Scientist: The target is ribosomal protein S18-alanine N-acetyltransferase from Planctomycetota.

Target sequence: MLRRRDPGCPTRQGGHVSSGQYQKQAVSVQIRWMIRRDMPEVLKIENASFEFNWTEEDFLACLRQRNCIGMVAEHENRVVGFMIYELHKTRLHILNFAVAPAFRRSAVGSQMIDKLVNKLSQQRRQEIVLEVRETNLVAQLFYFSQGFRATGVLRNHYSDSAEDAYVMQYRLDGEPAEPGMPVNRIAQY

Starting minibinder sequence: QLPKISVEVGKDENDDYIILVIIDGDWVKPPMGPNEESLEFKNGETSILAEKLSDDELKFSFYNPDGILFRILVVEVKN

Colleague: Every structure and binding outcome here comes from computation, not from experiment.

Scientist: What happens with Val28 to Leu? This binder valine sits in strand 3, against the target's Trp33 and Ile35.

Colleague: The mutation is predicted to be deleterious, so the starting design remains the current lead. Leucine still meets Ile35 but loses Trp33, and the binder's neighboring Trp27 loses Ile35. The shorter, beta-branched valine probably fits this hydrophobic patch better.

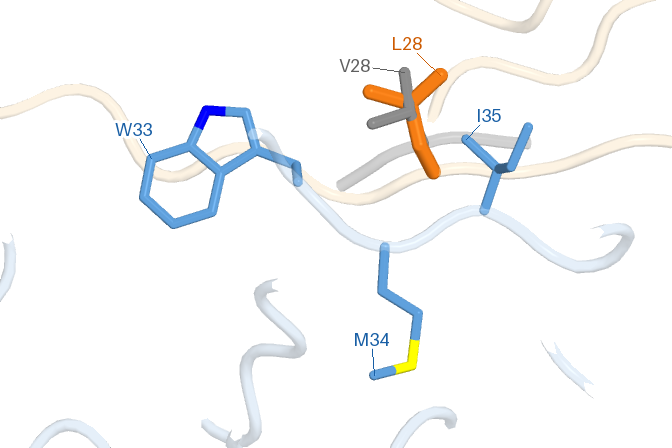
Val28 to Leu beside target Trp33 and Ile35, with the old side chain gray, the new one orange and target residues blue. Each close-up shows one of several predicted models, with close polar atoms joined by dashes; the text follows the consensus of the predictions, so the two can differ.

Scientist: How about Asp16 to His, Val28 to Ser and Gly33 to Gln together? Asp16, in strand 2, forms a salt bridge with target Arg125. Val28 covers that hydrophobic patch, and the loop residue Gly33 grazes target Gln122 and Gln123.

Colleague: That variant is predicted to be strongly deleterious and is dropped. It has no reliable bound model. Giving up both a charge pair and hydrophobic packing could explain this, but the mutations can't be judged separately.

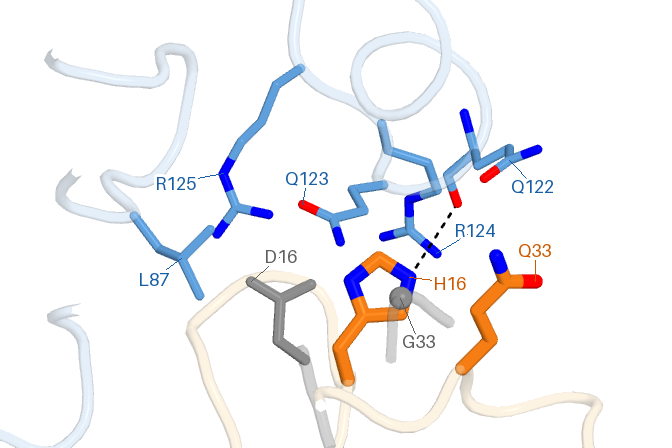
Asp16 to His and Gly33 to Gln, with target Gln122, Gln123 and Arg125.

Scientist: And Asn14 to Phe with Ile18 to Tyr? Asn14 lies in a loop against target His88 and Lys89, while Ile18, in strand 2, only brushes target Arg66 and Leu87.

Colleague: The pair is predicted to be strongly beneficial and becomes the current lead. Phe14 keeps both neighbors and Tyr18 rests against Arg66, although binder Lys11 loses its backbone hydrogen bond to that arginine. The rings may bury more of these target loops, but neither can take sole credit.

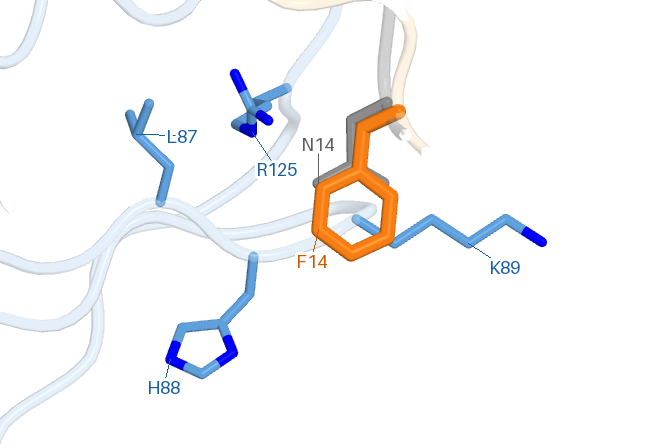
Asn14 to Phe, with target Leu87, His88 and Lys89.

Scientist: Binder Phe41, in strand 4, makes only light contact with target Trp33. What does Phe41 to Trp do?

Colleague: It is predicted to be strongly deleterious, so phenylalanine stays. The larger ring packs against Trp33, but binder Pro30 loses its own contact there. The extra bulk may disturb how the binder surrounds that tryptophan.

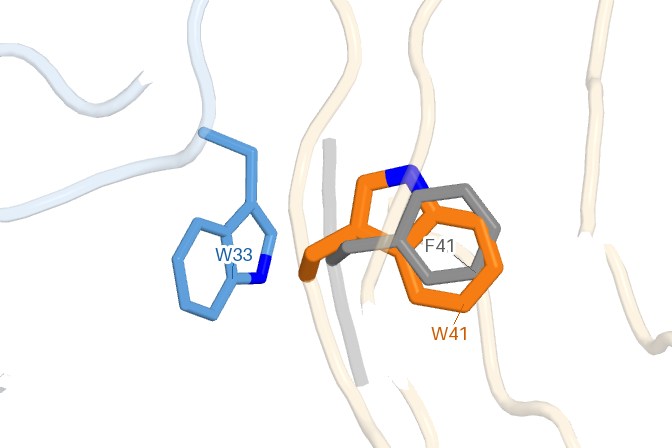
Phe41 to Trp beside target Trp33.

Scientist: What about Asn35 to Asp? This binder loop residue leans on target Arg124.

Colleague: The prediction is neutral, and the current lead keeps asparagine. Aspartate forms a salt bridge with Arg124, but the cost of stripping water from the charges may cancel the gain.

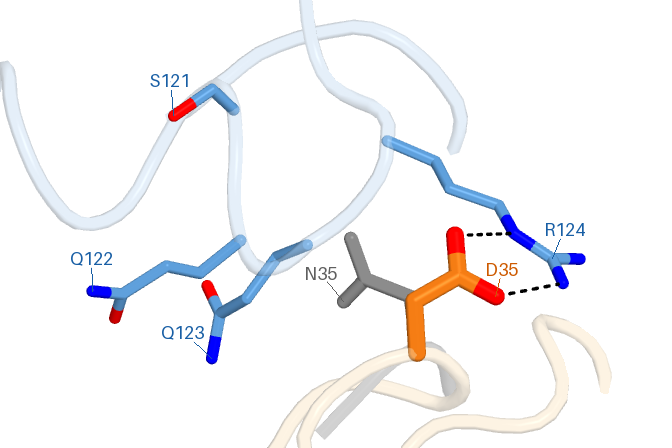
Asn35 to Asp, with target Gln122, Gln123 and Arg124.

Scientist: Gly10, in the binder's first strand, hardly reaches target Arg66. How does Gly10 to Thr fare?

Colleague: Threonine is predicted to be beneficial and joins the current lead. It hydrogen-bonds to Arg66. Binder Tyr18 and Trp27 also pick up target Asn67 and Ile35, respectively, while binder Phe14 loses target His88. The new bond may help, as may threonine's preference for strands.

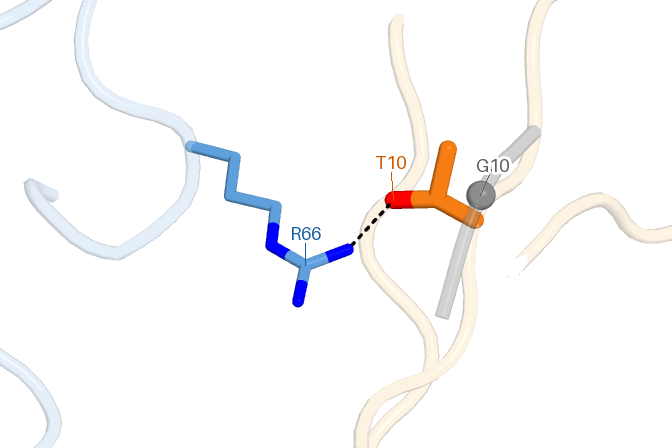
Gly10 to Thr beside target Arg66.

Scientist: Consider Phe14 to Arg, Trp27 to Leu and Gly44 to Ala. Phe14 touches target Lys89. Trp27, in strand 3, lies against target Ile35, Arg36 and Leu63 and shares a backbone hydrogen bond with Arg36. Gly44, in a loop, skims target Ile35 and Arg37.

Colleague: Together they are predicted to be strongly deleterious, and none is kept. The binder can't be placed with confidence. Losing the large tryptophan ring is a plausible cause, as is putting a positive charge near Lys89.

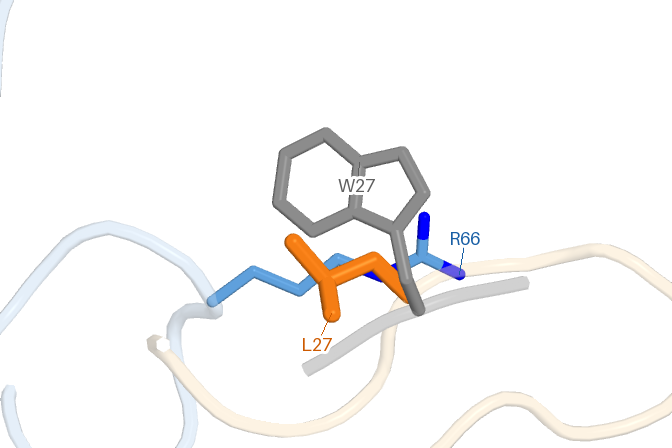
Trp27 to Leu, with the previous binder overlaid on the new pose and target Arg66 shown.

Scientist: What of Thr10 to Lys, Asp16 to Tyr and Val28 to Met? On the target, Thr10 hydrogen-bonds to Arg66, Asp16 pairs with Arg125, and Val28 contacts Trp33 and Ile35.

Colleague: A strongly deleterious effect is predicted, so the current lead stands. Lys10 brings a like charge close to Arg66. Tyr16 packs against target Leu87, Gln123 and Arg125 and hydrogen-bonds to Gln123, but the salt bridge is gone. Met28 loses Trp33, as leucine did. Any of these could contribute.

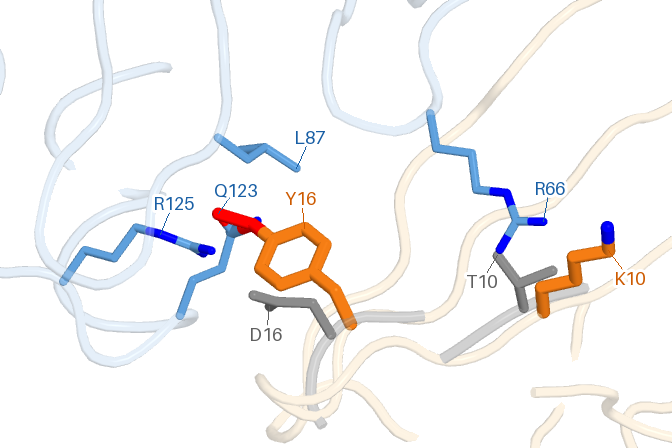
Asp16 to Tyr and Thr10 to Lys, with target Arg66, Leu87, Gln123 and Arg125.

Scientist: How do Lys11 to Arg, Glu36 to Gln and Leu39 to Tyr do together? Lys11 and Leu39, both in strands, just graze target Arg66 and Lys119, respectively. Glu36, in a loop, forms a salt bridge with Lys119 and touches target Gln122.

Colleague: This variant is predicted to be strongly deleterious and is set aside. Arg11 still barely meets Arg66, and Gln36 only brushes target Gln123. Tyr39 gains packing and a hydrogen bond with target Trp33, but binder Asp26 and Pro31 lose hydrogen bonds to target Arg37 and Lys119, respectively. Those losses and the missing salt bridge probably outweigh the gain.

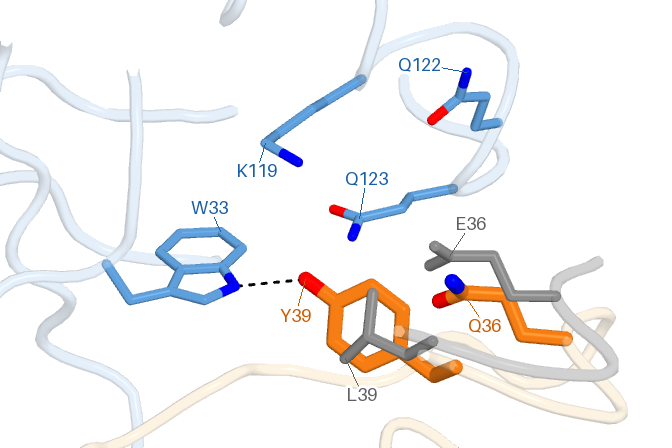
Glu36 to Gln and Leu39 to Tyr, with target Trp33, Lys119, Gln122 and Gln123.

Scientist: And the loop mutations Phe14 to Gln, Pro31 to Met and Asn35 to Ser? Phe14 rests on target Lys89, and Asn35 now skims target Gln122. Pro31 sits against target Trp33 and Ile69, with its backbone hydrogen-bonded to target Lys119.

Colleague: They are predicted to be strongly deleterious, leaving the current lead unchanged. No trustworthy pose emerges. Replacing proline may loosen a loop that fits around Trp33, though the other mutations could matter too.

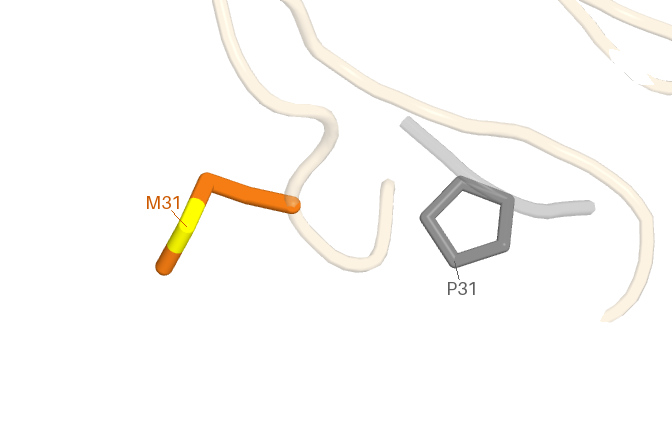
Pro31 to Met, with the previous binder overlaid on the new pose and no target residue near enough to draw.

Scientist: Take Asp12 to Asn, Tyr18 to Ile and Asn35 to Gly. Asp12, in strand 1, lightly touches target Arg66. Tyr18 contacts target Arg66, Asn67 and Leu87, and Asn35 has that faint contact with Gln122.

Colleague: The combination is predicted to be beneficial and becomes the current lead. Asn12 and Ile18 pack against Arg66, while Gly35 grazes target Arg124. Binder Asn12 and Glu13 both hydrogen-bond to Asn67, and binder Phe14 adds target Leu87 and His88. A closer fit along these loops may outweigh the losses, which include Thr10's bond to Arg66. Evidently a favorable prediction doesn't require Tyr18.

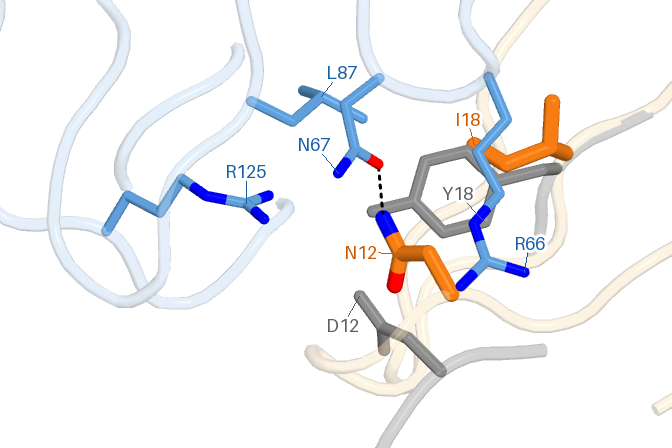
Tyr18 to Ile and Asp12 to Asn, with target Arg66, Asn67 and Leu87.

Scientist: What about Glu13 to Gln? Besides bonding to target Asn67, this loop glutamate forms a salt bridge with target Arg66.

Colleague: That is predicted to be neutral, and glutamate stays. Glutamine keeps the hydrogen bond without the salt bridge, suggesting that this charge pair adds little.

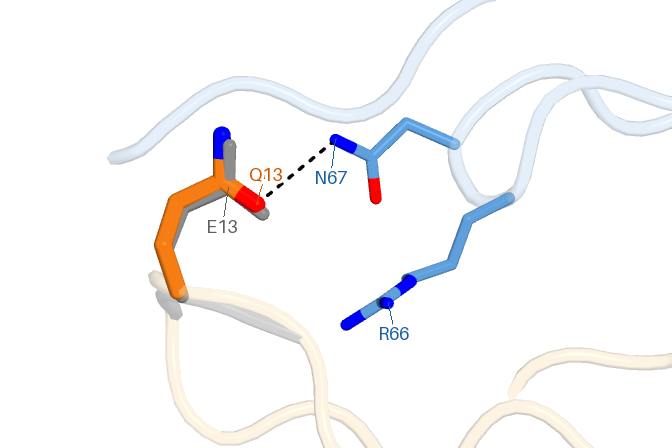
Glu13 to Gln beside target Arg66 and Asn67.

Scientist: How does Phe14 to Ala with Val28 to Leu compare? Phe14 spans target Leu87, His88 and Lys89, and Val28 still covers target Trp33 and Ile35.

Colleague: The prediction is deleterious, so neither is carried forward. Ala14 reaches only Lys89, Leu28 again loses Trp33, and binder Glu13 lets go of target Asn67. Leucine alone was already unfavorable, so alanine's share is uncertain.

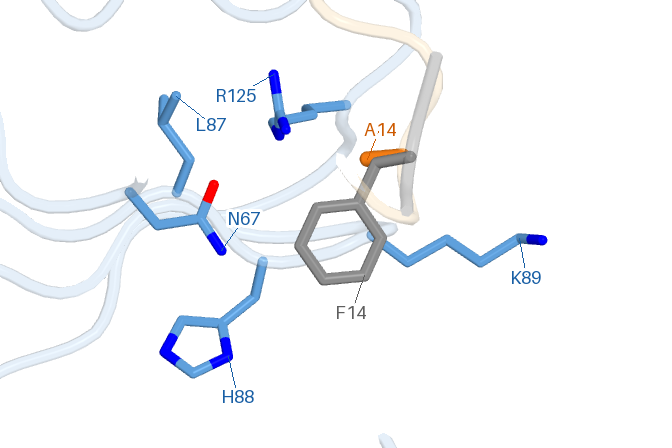
Phe14 to Ala, with target Asn67, Leu87, His88 and Lys89.

Scientist: And Asp16 to Leu on its own? The aspartate lies against target Leu87 and pairs with target Arg125.

Colleague: Leucine is predicted to be strongly deleterious and isn't kept. It contacts target Leu87, Gln123 and Arg125 but can't form the salt bridge. Binder Asp26 also loses hydrogen bonds to the backbone of target Arg36 and Arg37. Packing seems a poor substitute for charge here.

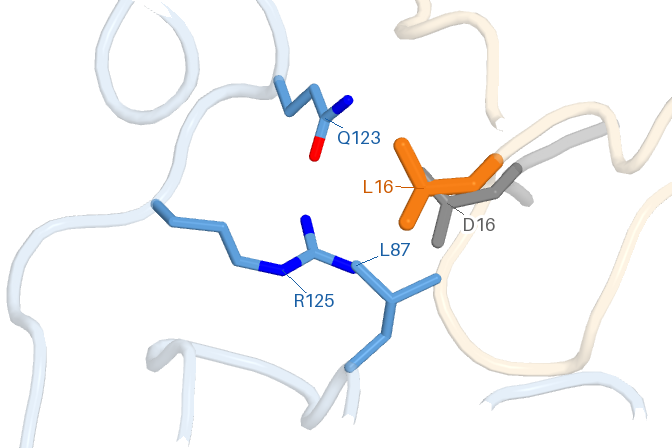
Asp16 to Leu, with target Leu87, Gln123 and Arg125.

Scientist: What happens with Asp16 to Ala, Ile18 to Leu and Glu36 to Pro? The two acids pair with target Arg125 and Lys119, respectively, and Ile18 rests against target Arg66.

Colleague: The variant is predicted to be strongly deleterious, so the current lead holds. Its placement is too uncertain to interpret. Removing both salt bridges is a likely cause, and proline might also distort the loop.

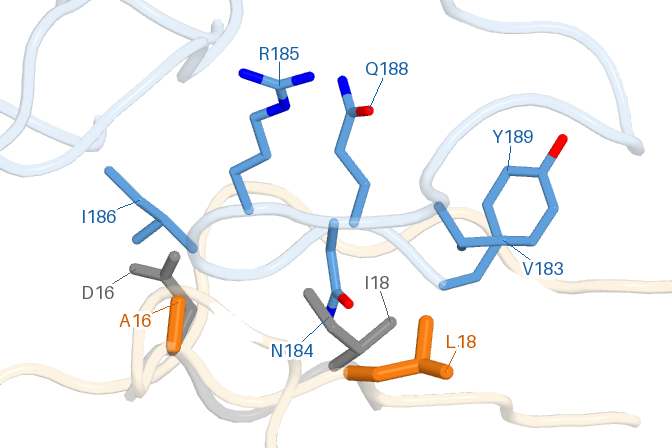
Ile18 to Leu and Asp16 to Ala, with the previous binder overlaid on the new pose and target Arg185, Ile186 and Tyr189 shown.

Scientist: Which design is best overall?

Colleague: The current lead, which differs from the start by Gly10 to Thr, Asp12 to Asn, Asn14 to Phe and Asn35 to Gly. Together these are predicted to be strongly beneficial, and the interface is modelled with confidence.

Final sequence: QLPKISVEVTKNEFDDYIILVIIDGDWVKPPMGPGEESLEFKNGETSILAEKLSDDELKFSFYNPDGILFRILVVEVKN

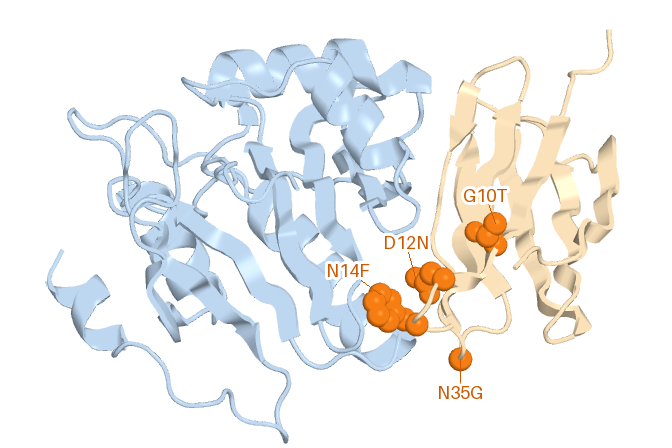
The final complex, with the target pale blue, the binder pale orange and side chains that differ from the start as orange spheres.

Scientist: So what does this target want from a binder?

Colleague: The predictions favor a snug hydrophobic center. Binder Val28, Pro30, Pro31 and Phe41 surround target Trp33, while binder Trp27 lies against target Arg36, Leu60 and Leu63. Binder Lys29 hydrogen-bonds to the target backbone, though no variant tests it.

Around that center, they favor acids facing positive charges. The clearest case is binder Asp16 with target Arg125. Binder Glu36 with target Lys119 has support only from combined mutations, and binder Asp26 with target Arg37 is untested. They also favor threonine at binder position 10 and, less certainly, a polar Asn12 by target Asn67 and an aromatic Phe14 over target Leu87 through Lys89.

The things to avoid are larger side chains at binder positions 28 and 41, loss of the acid at 16, and probably a positive charge close to target Arg66. Extra contacts alone aren't enough: gaining a salt bridge at binder position 35 or losing one at 13 leaves predicted binding about the same.